Researcher: The target is shikimate kinase.

Target sequence: MRVVFIHGPAASGKHTIGTLVAQELGIPLFHNHLAVDAALALFEFGSTGFRRMRAAIWSAAFEQAAASDRSFVFTFHPEASVDPALIDALAAAVRERGGEVVFVELLCSPAAVLQRLDQPSRHRFGKLTDPVLYRSIEDSGGFVFPPLPAPALRVDTEALTPEQSAAAIVAALR

Starting binder: MTLPERILNTRLSILFYPDKVDDQTPIDAAAARARGENPADAPPSPPMERHLRRIDELADRLAALQKAAQ

The structures and changes in binding discussed here are all computed, not measured.

In the binder's first helix, P18 rests against the target's L117 and L128. With P18K as the only difference, would predicted binding stay the same?

Modeller: No, it rises sharply, and this variant becomes the baseline. The lysine meets the target's L133 and forms a salt bridge with D130. Removing proline, which lacks a backbone hydrogen-bond donor, may also relieve the helix.

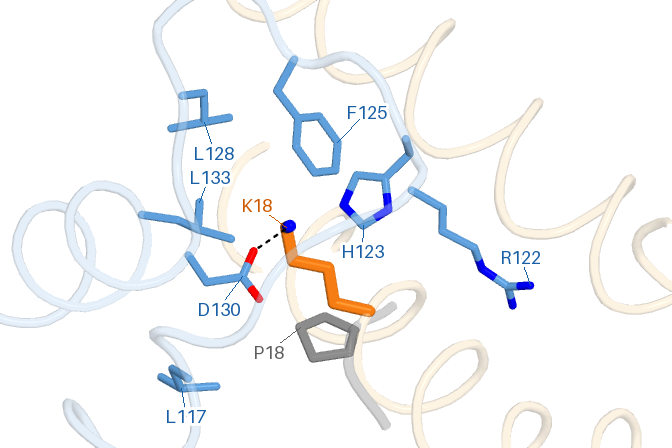
P18K near the target's L117, L128, D130 and L133, with the old side chain gray, the new one orange and target residues blue. The close-ups each come from a single predicted structure, whose polar contacts are dashed; only those that persist from model to model count as bonds in the text.

Researcher: Binder I14 touches the target's L133. Would you expect I14N to help engagement?

Modeller: No, it should hinder it severely. The variant has no reliable predicted pose, so its contacts are unknown. A polar amide probably makes a poor partner for leucine.

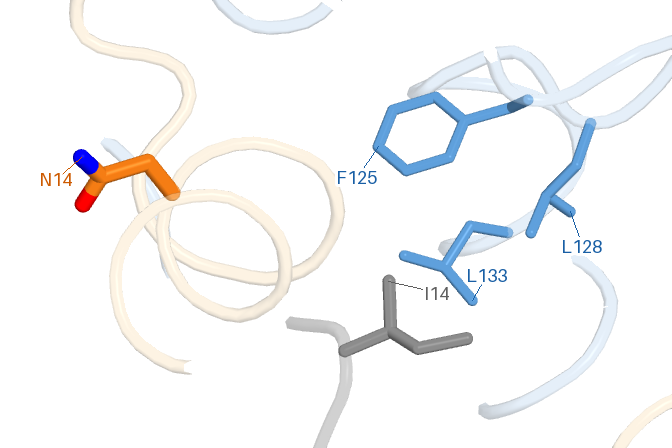
I14N, overlaid on the baseline pose, near the target's F125, L128 and L133.

Researcher: Binder F16 lies against the target's H33, V36 and L40, and K18 against D130 and L133. How does combining F16Y and K18H compare with the baseline?

Modeller: It outperforms it in predicted affinity, so both mutations stay. The tyrosine keeps those contacts, reaches the target's F45, and hydrogen-bonds to D37 and the H33 backbone. The histidine only grazes the target. The new hydrogen bonds may explain the gain, though neither mutation is tested alone.

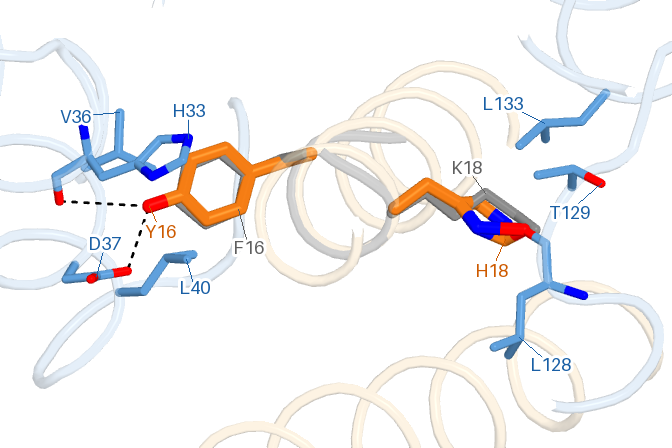
F16Y and K18H with the target's H33, V36, D37, L40, L128 and L133.

Researcher: Binder Y17 touches the target's L40, while D41, in the binder's loop, skims its R124. Are Y17W and D41S together harmful or helpful?

Modeller: Roughly neutral in the prediction, so the baseline stands. Tryptophan still meets L40 and serine still skims R124, so neither finds a new partner.

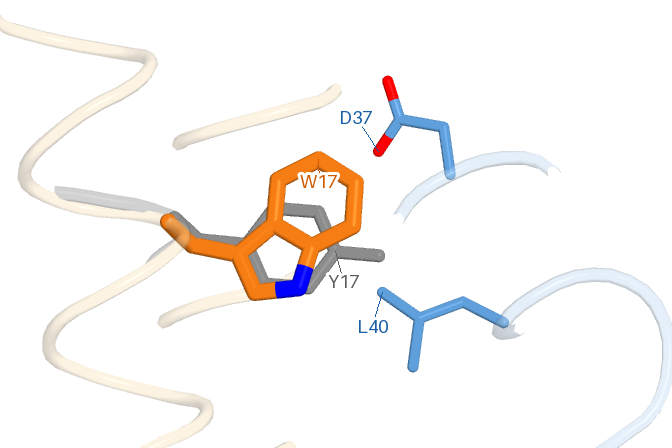
Y17W beside the target's D37 and L40.

Researcher: Binder S13 sits against the target's F45. Is the S13M variant a better binder?

Modeller: No, it is predicted to be poorer. Methionine touches F45 and reaches the target's L40, but binder Y17 loses L40. The longer chain may crowd out its neighbour.

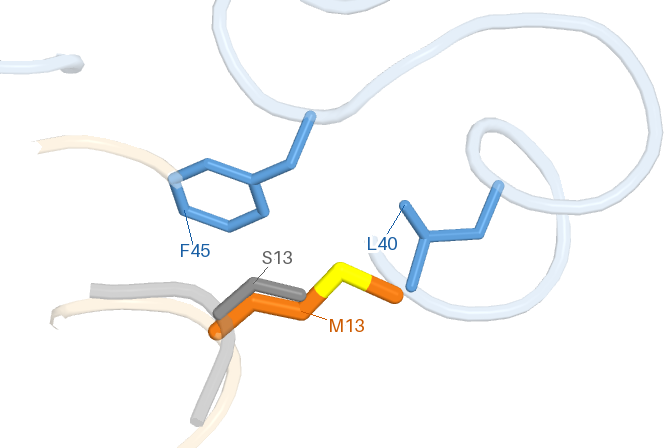
S13M with the target's L40 and F45.

Researcher: If that serine beside the target's F45 takes S13R instead, does binding stay the same?

Modeller: No, modelled binding decreases. Arginine also reaches F45 and L40, and binder Y17 again loses its contact. Two chemically different long chains behaving alike suggests that space is the limit.

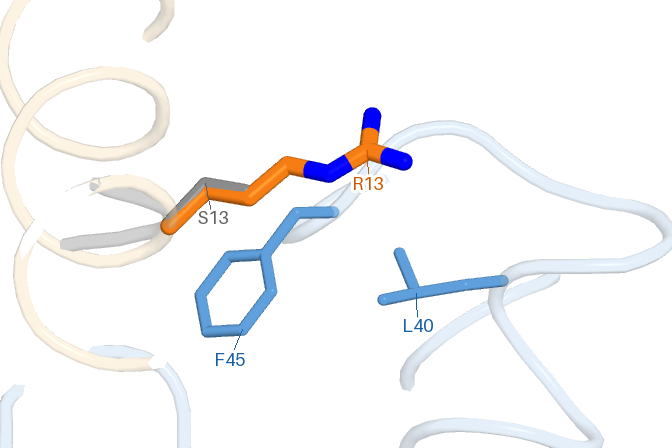
S13R with the target's L40 and F45.

Researcher: In the binder's loop, A40 makes a backbone hydrogen bond to the target's R124. Should A40G help?

Modeller: No, predicted engagement seems unaffected, and alanine stays. Glycine only brushes R124, so that one bond appears dispensable.

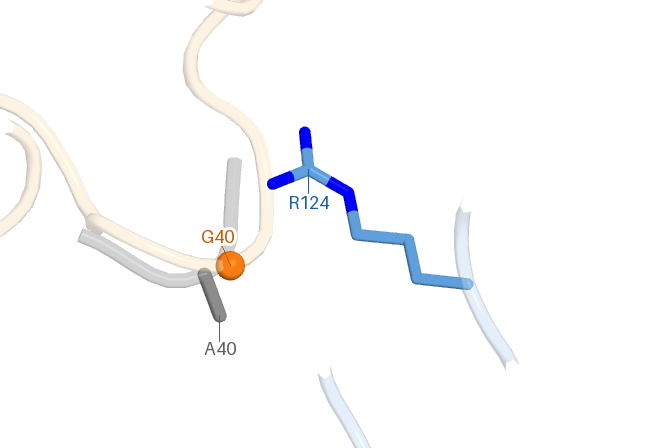
A40G beside the target's R124.

Researcher: Binder K20 lies against the target's H33 and forms a salt bridge with D37. How does K20A compare?

Modeller: Its predicted affinity falls short of the baseline. Alanine hardly reaches H33 and cannot pair with D37, and binder Y16 loses its own hydrogen bond to D37. The lysine probably supports this whole polar cluster.

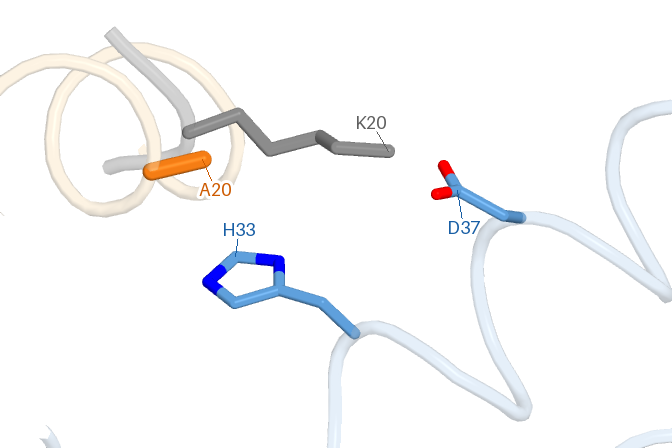
K20A with the target's H33 and D37.

Researcher: Binder H18 makes only glancing contact with the target's R122, K127, L128 and L133. Is H18L harmful or helpful?

Modeller: Neither, by prediction, so histidine stays. Leucine nestles against the target's L117, L128 and Y134, but the pose shifts and binder R11 loses the target's L133 and S136. Gains may offset losses. With such varied residues tolerated, the early gain here may owe most to removing proline.

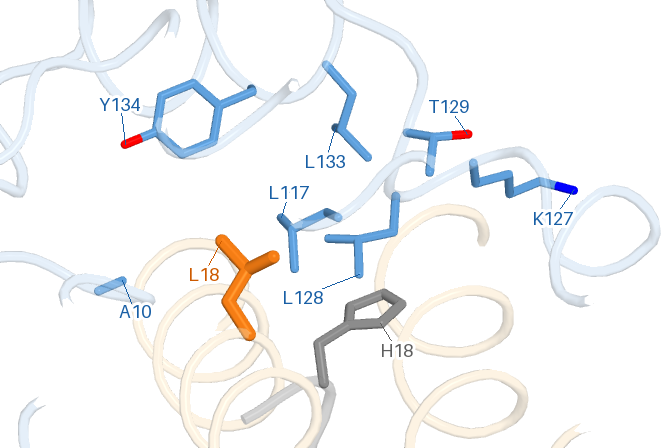
H18L among the target's L117, K127, L128, L133 and Y134.

Researcher: Binder D22, in the first helix, has a salt bridge with the target's R122. Does D22F make a better binder?

Modeller: Yes, it is predicted to be better and becomes the baseline. The ring lies against the target's A11, R116 and Q119, and binder L15 gains the target's Y134. Arginine and glutamine have nonpolar stems, and covering them plausibly outweighs an exposed salt bridge.

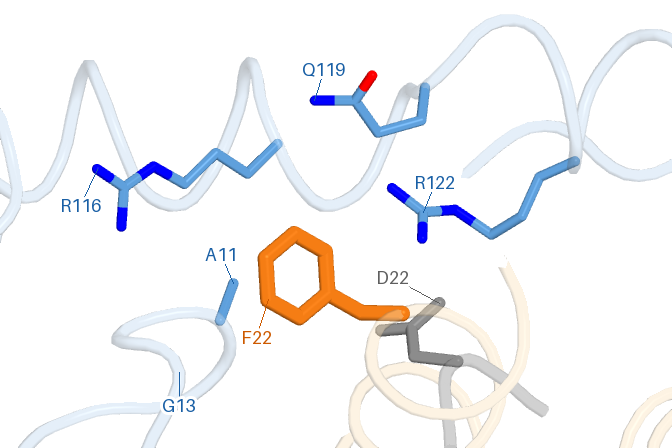
D22F with the target's A11, R116, Q119 and R122.

Researcher: M48, in the binder's second helix, touches the target's F125. Would M48L leave binding unchanged?

Modeller: Yes, computed binding is about the same, and methionine stays. Leucine also meets F125, so either hydrophobic chain seems to serve, although a few contacts elsewhere drop away.

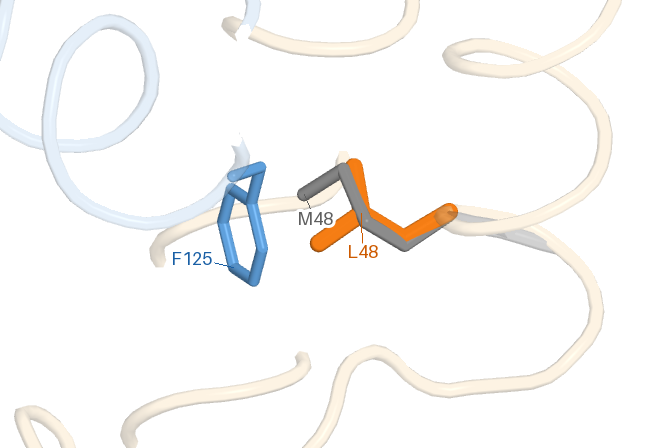
M48L beside the target's F125.

Researcher: Binder R11 lies along the target's L133, S136 and I137, and the backbone of binder A42 hydrogen-bonds to the target's R124. Would you expect R11Y with A42K to help?

Modeller: No, the pair should hinder engagement badly. Tyrosine trades the target's S136 for Y134 and F143, while binder L15 loses Y134. Lysine finds no stable partner. The ring may intrude on L15's space, but either mutation could be responsible.

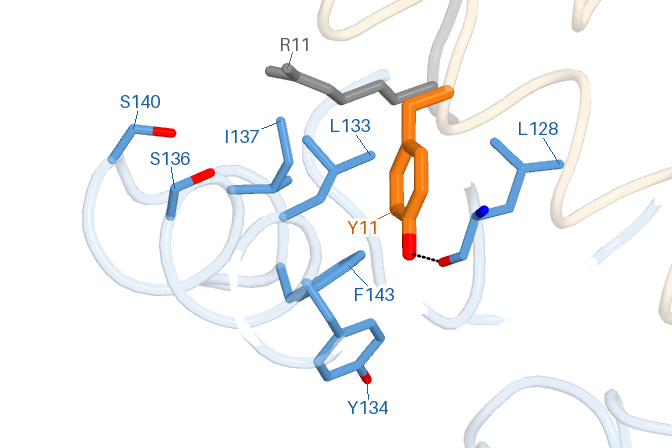
R11Y with the target's L133, Y134, S136, I137 and F143.

Researcher: How does A42L alone compare, at that same backbone link to the target's R124?

Modeller: It closely matches the baseline in predicted affinity and is not kept. The hydrogen bond goes, and leucine just grazes the target's F125. Losing that bond therefore seems unlikely to explain the previous drop, though lysine's charge could still matter.

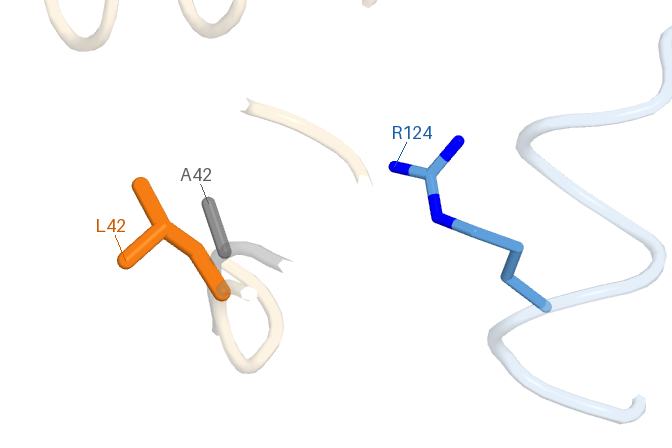
A42L near the target's R124.

Researcher: Back at binder K20, which meets the target's H33 and D37, is K20W harmful or helpful?

Modeller: Harmful, in the prediction. Tryptophan touches H33 and hydrogen-bonds to the target's H15, but the salt bridge and binder Y16's bond to D37 both disappear. As with alanine, the missing positive charge is the likely cost.

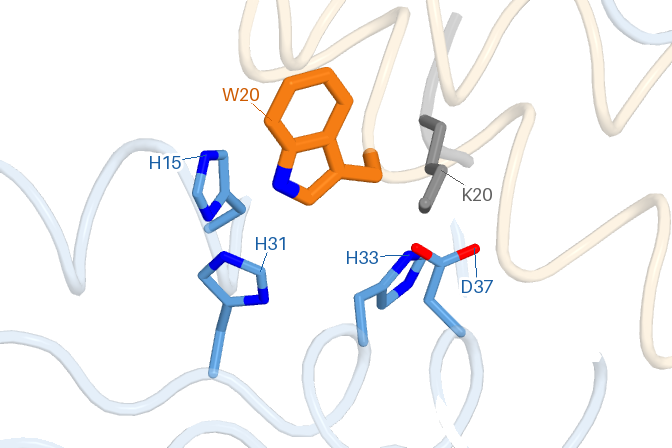
K20W with the target's H15, H33 and D37.

Researcher: Binder N9 touches the target's F45 and G46, and binder L12 touches its F45 and I137. Do N9V and L12N together give a better binder?

Modeller: No, a far poorer one is predicted. Valine keeps the old contacts, while the new asparagine leaves I137 and hydrogen-bonds to the target's E79, and the pose shifts. I suspect the loss of a hydrophobic anchor at position 12, but the two mutations are not separated.

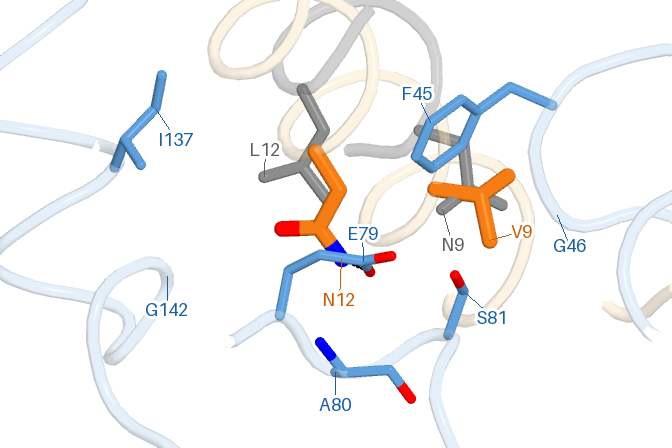
L12N and N9V with the target's F45, G46, E79 and I137.

Researcher: Binder M1 touches the target's G46 and S47, and binder F22 covers its A11, R116 and Q119. With M1R and F22K, would binding stay the same?

Modeller: No, it is expected to decrease. Arginine hydrogen-bonds to the target's T48 but sits near the like-charged R51. Lysine abandons the ring's contacts for a salt bridge with the target's D130, and the pose moves. Repulsion, lost packing or both could account for it.

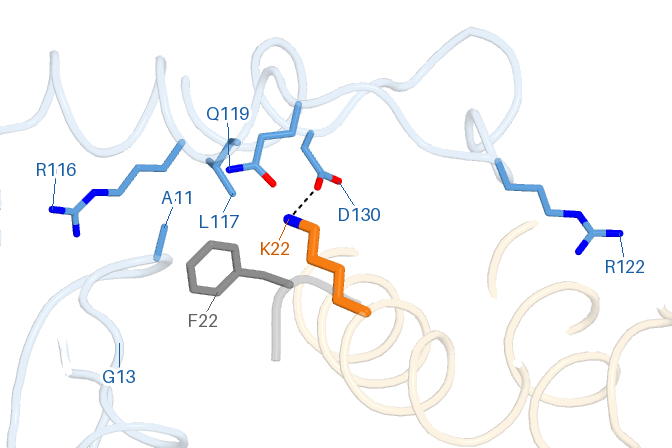
F22K with the target's A11, R116, Q119 and D130.

Researcher: Binder R11 rests on the target's L133, S136 and I137, and binder L15 fits among its A10, Y134, I137 and F143. Should R11L with L15F help?

Modeller: No, predicted engagement is much worse. Leucine keeps arginine's partners, and phenylalanine adds the target's H77, L117 and L133, yet binder L12 loses the target's I137. The ring may overfill its pocket. However, both variants that replace R11 drop steeply, so the arginine itself may matter.

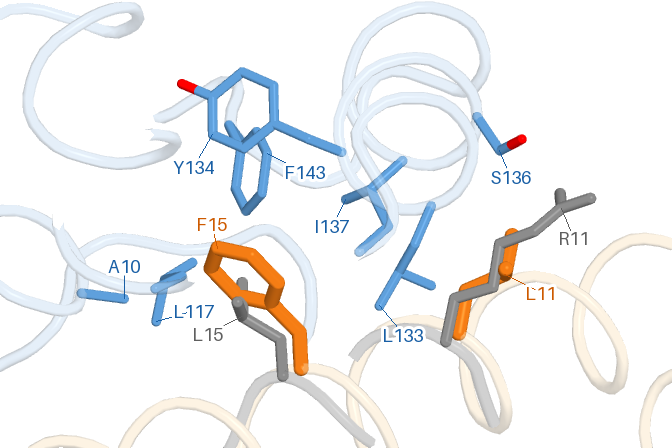
L15F and R11L with the target's A10, L117, L133, Y134, S136, I137 and F143.

Researcher: Which design comes out best overall?

Modeller: The one carrying F16Y, P18H and D22F relative to the start. It has a confidently modelled interface and is predicted to bind far better.

Final binder: MTLPERILNTRLSILYYHDKVFDQTPIDAAAARARGENPADAPPSPPMERHLRRIDELADRLAALQKAAQ

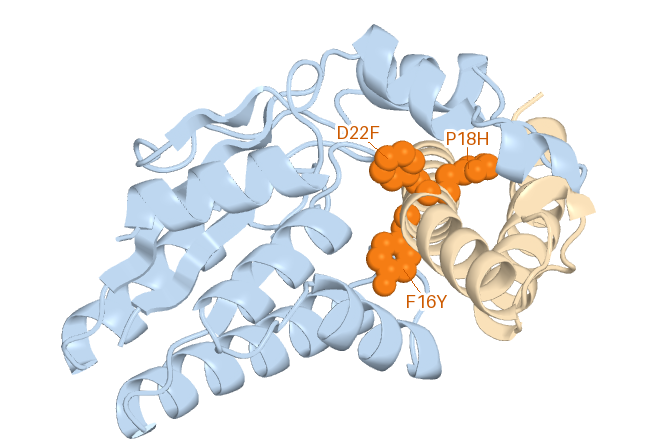
The whole final complex, with the target pale blue, the binder pale orange and side chains that differ from the start as orange spheres.

Researcher: What does this target want from a binder?

Modeller: The predictions favor an interface carried mainly by the binder's first helix, with hydrophobic L12, I14 and L15 against the target's F45, L133, Y134, I137 and F143. They favor tyrosine at binder position 16 and lysine at 20, both engaging the target's D37, and an aromatic ring at 22 over its A11, R116 and Q119. Binder position 13 should stay small, and 18 accepts several residues in place of proline. R11 is safest kept, although the evidence for it, as for L12, L15 and Y16, comes from paired mutations. The substitutions at binder positions 17 and 48 and in the loop at 40 to 42 offer no predicted gain.

The predictions argue against polar residues at the hydrophobic anchors, long chains at 13, losing the charge at 20, and possibly extra bulk at 15. Added contacts bring little when they displace a neighbour's.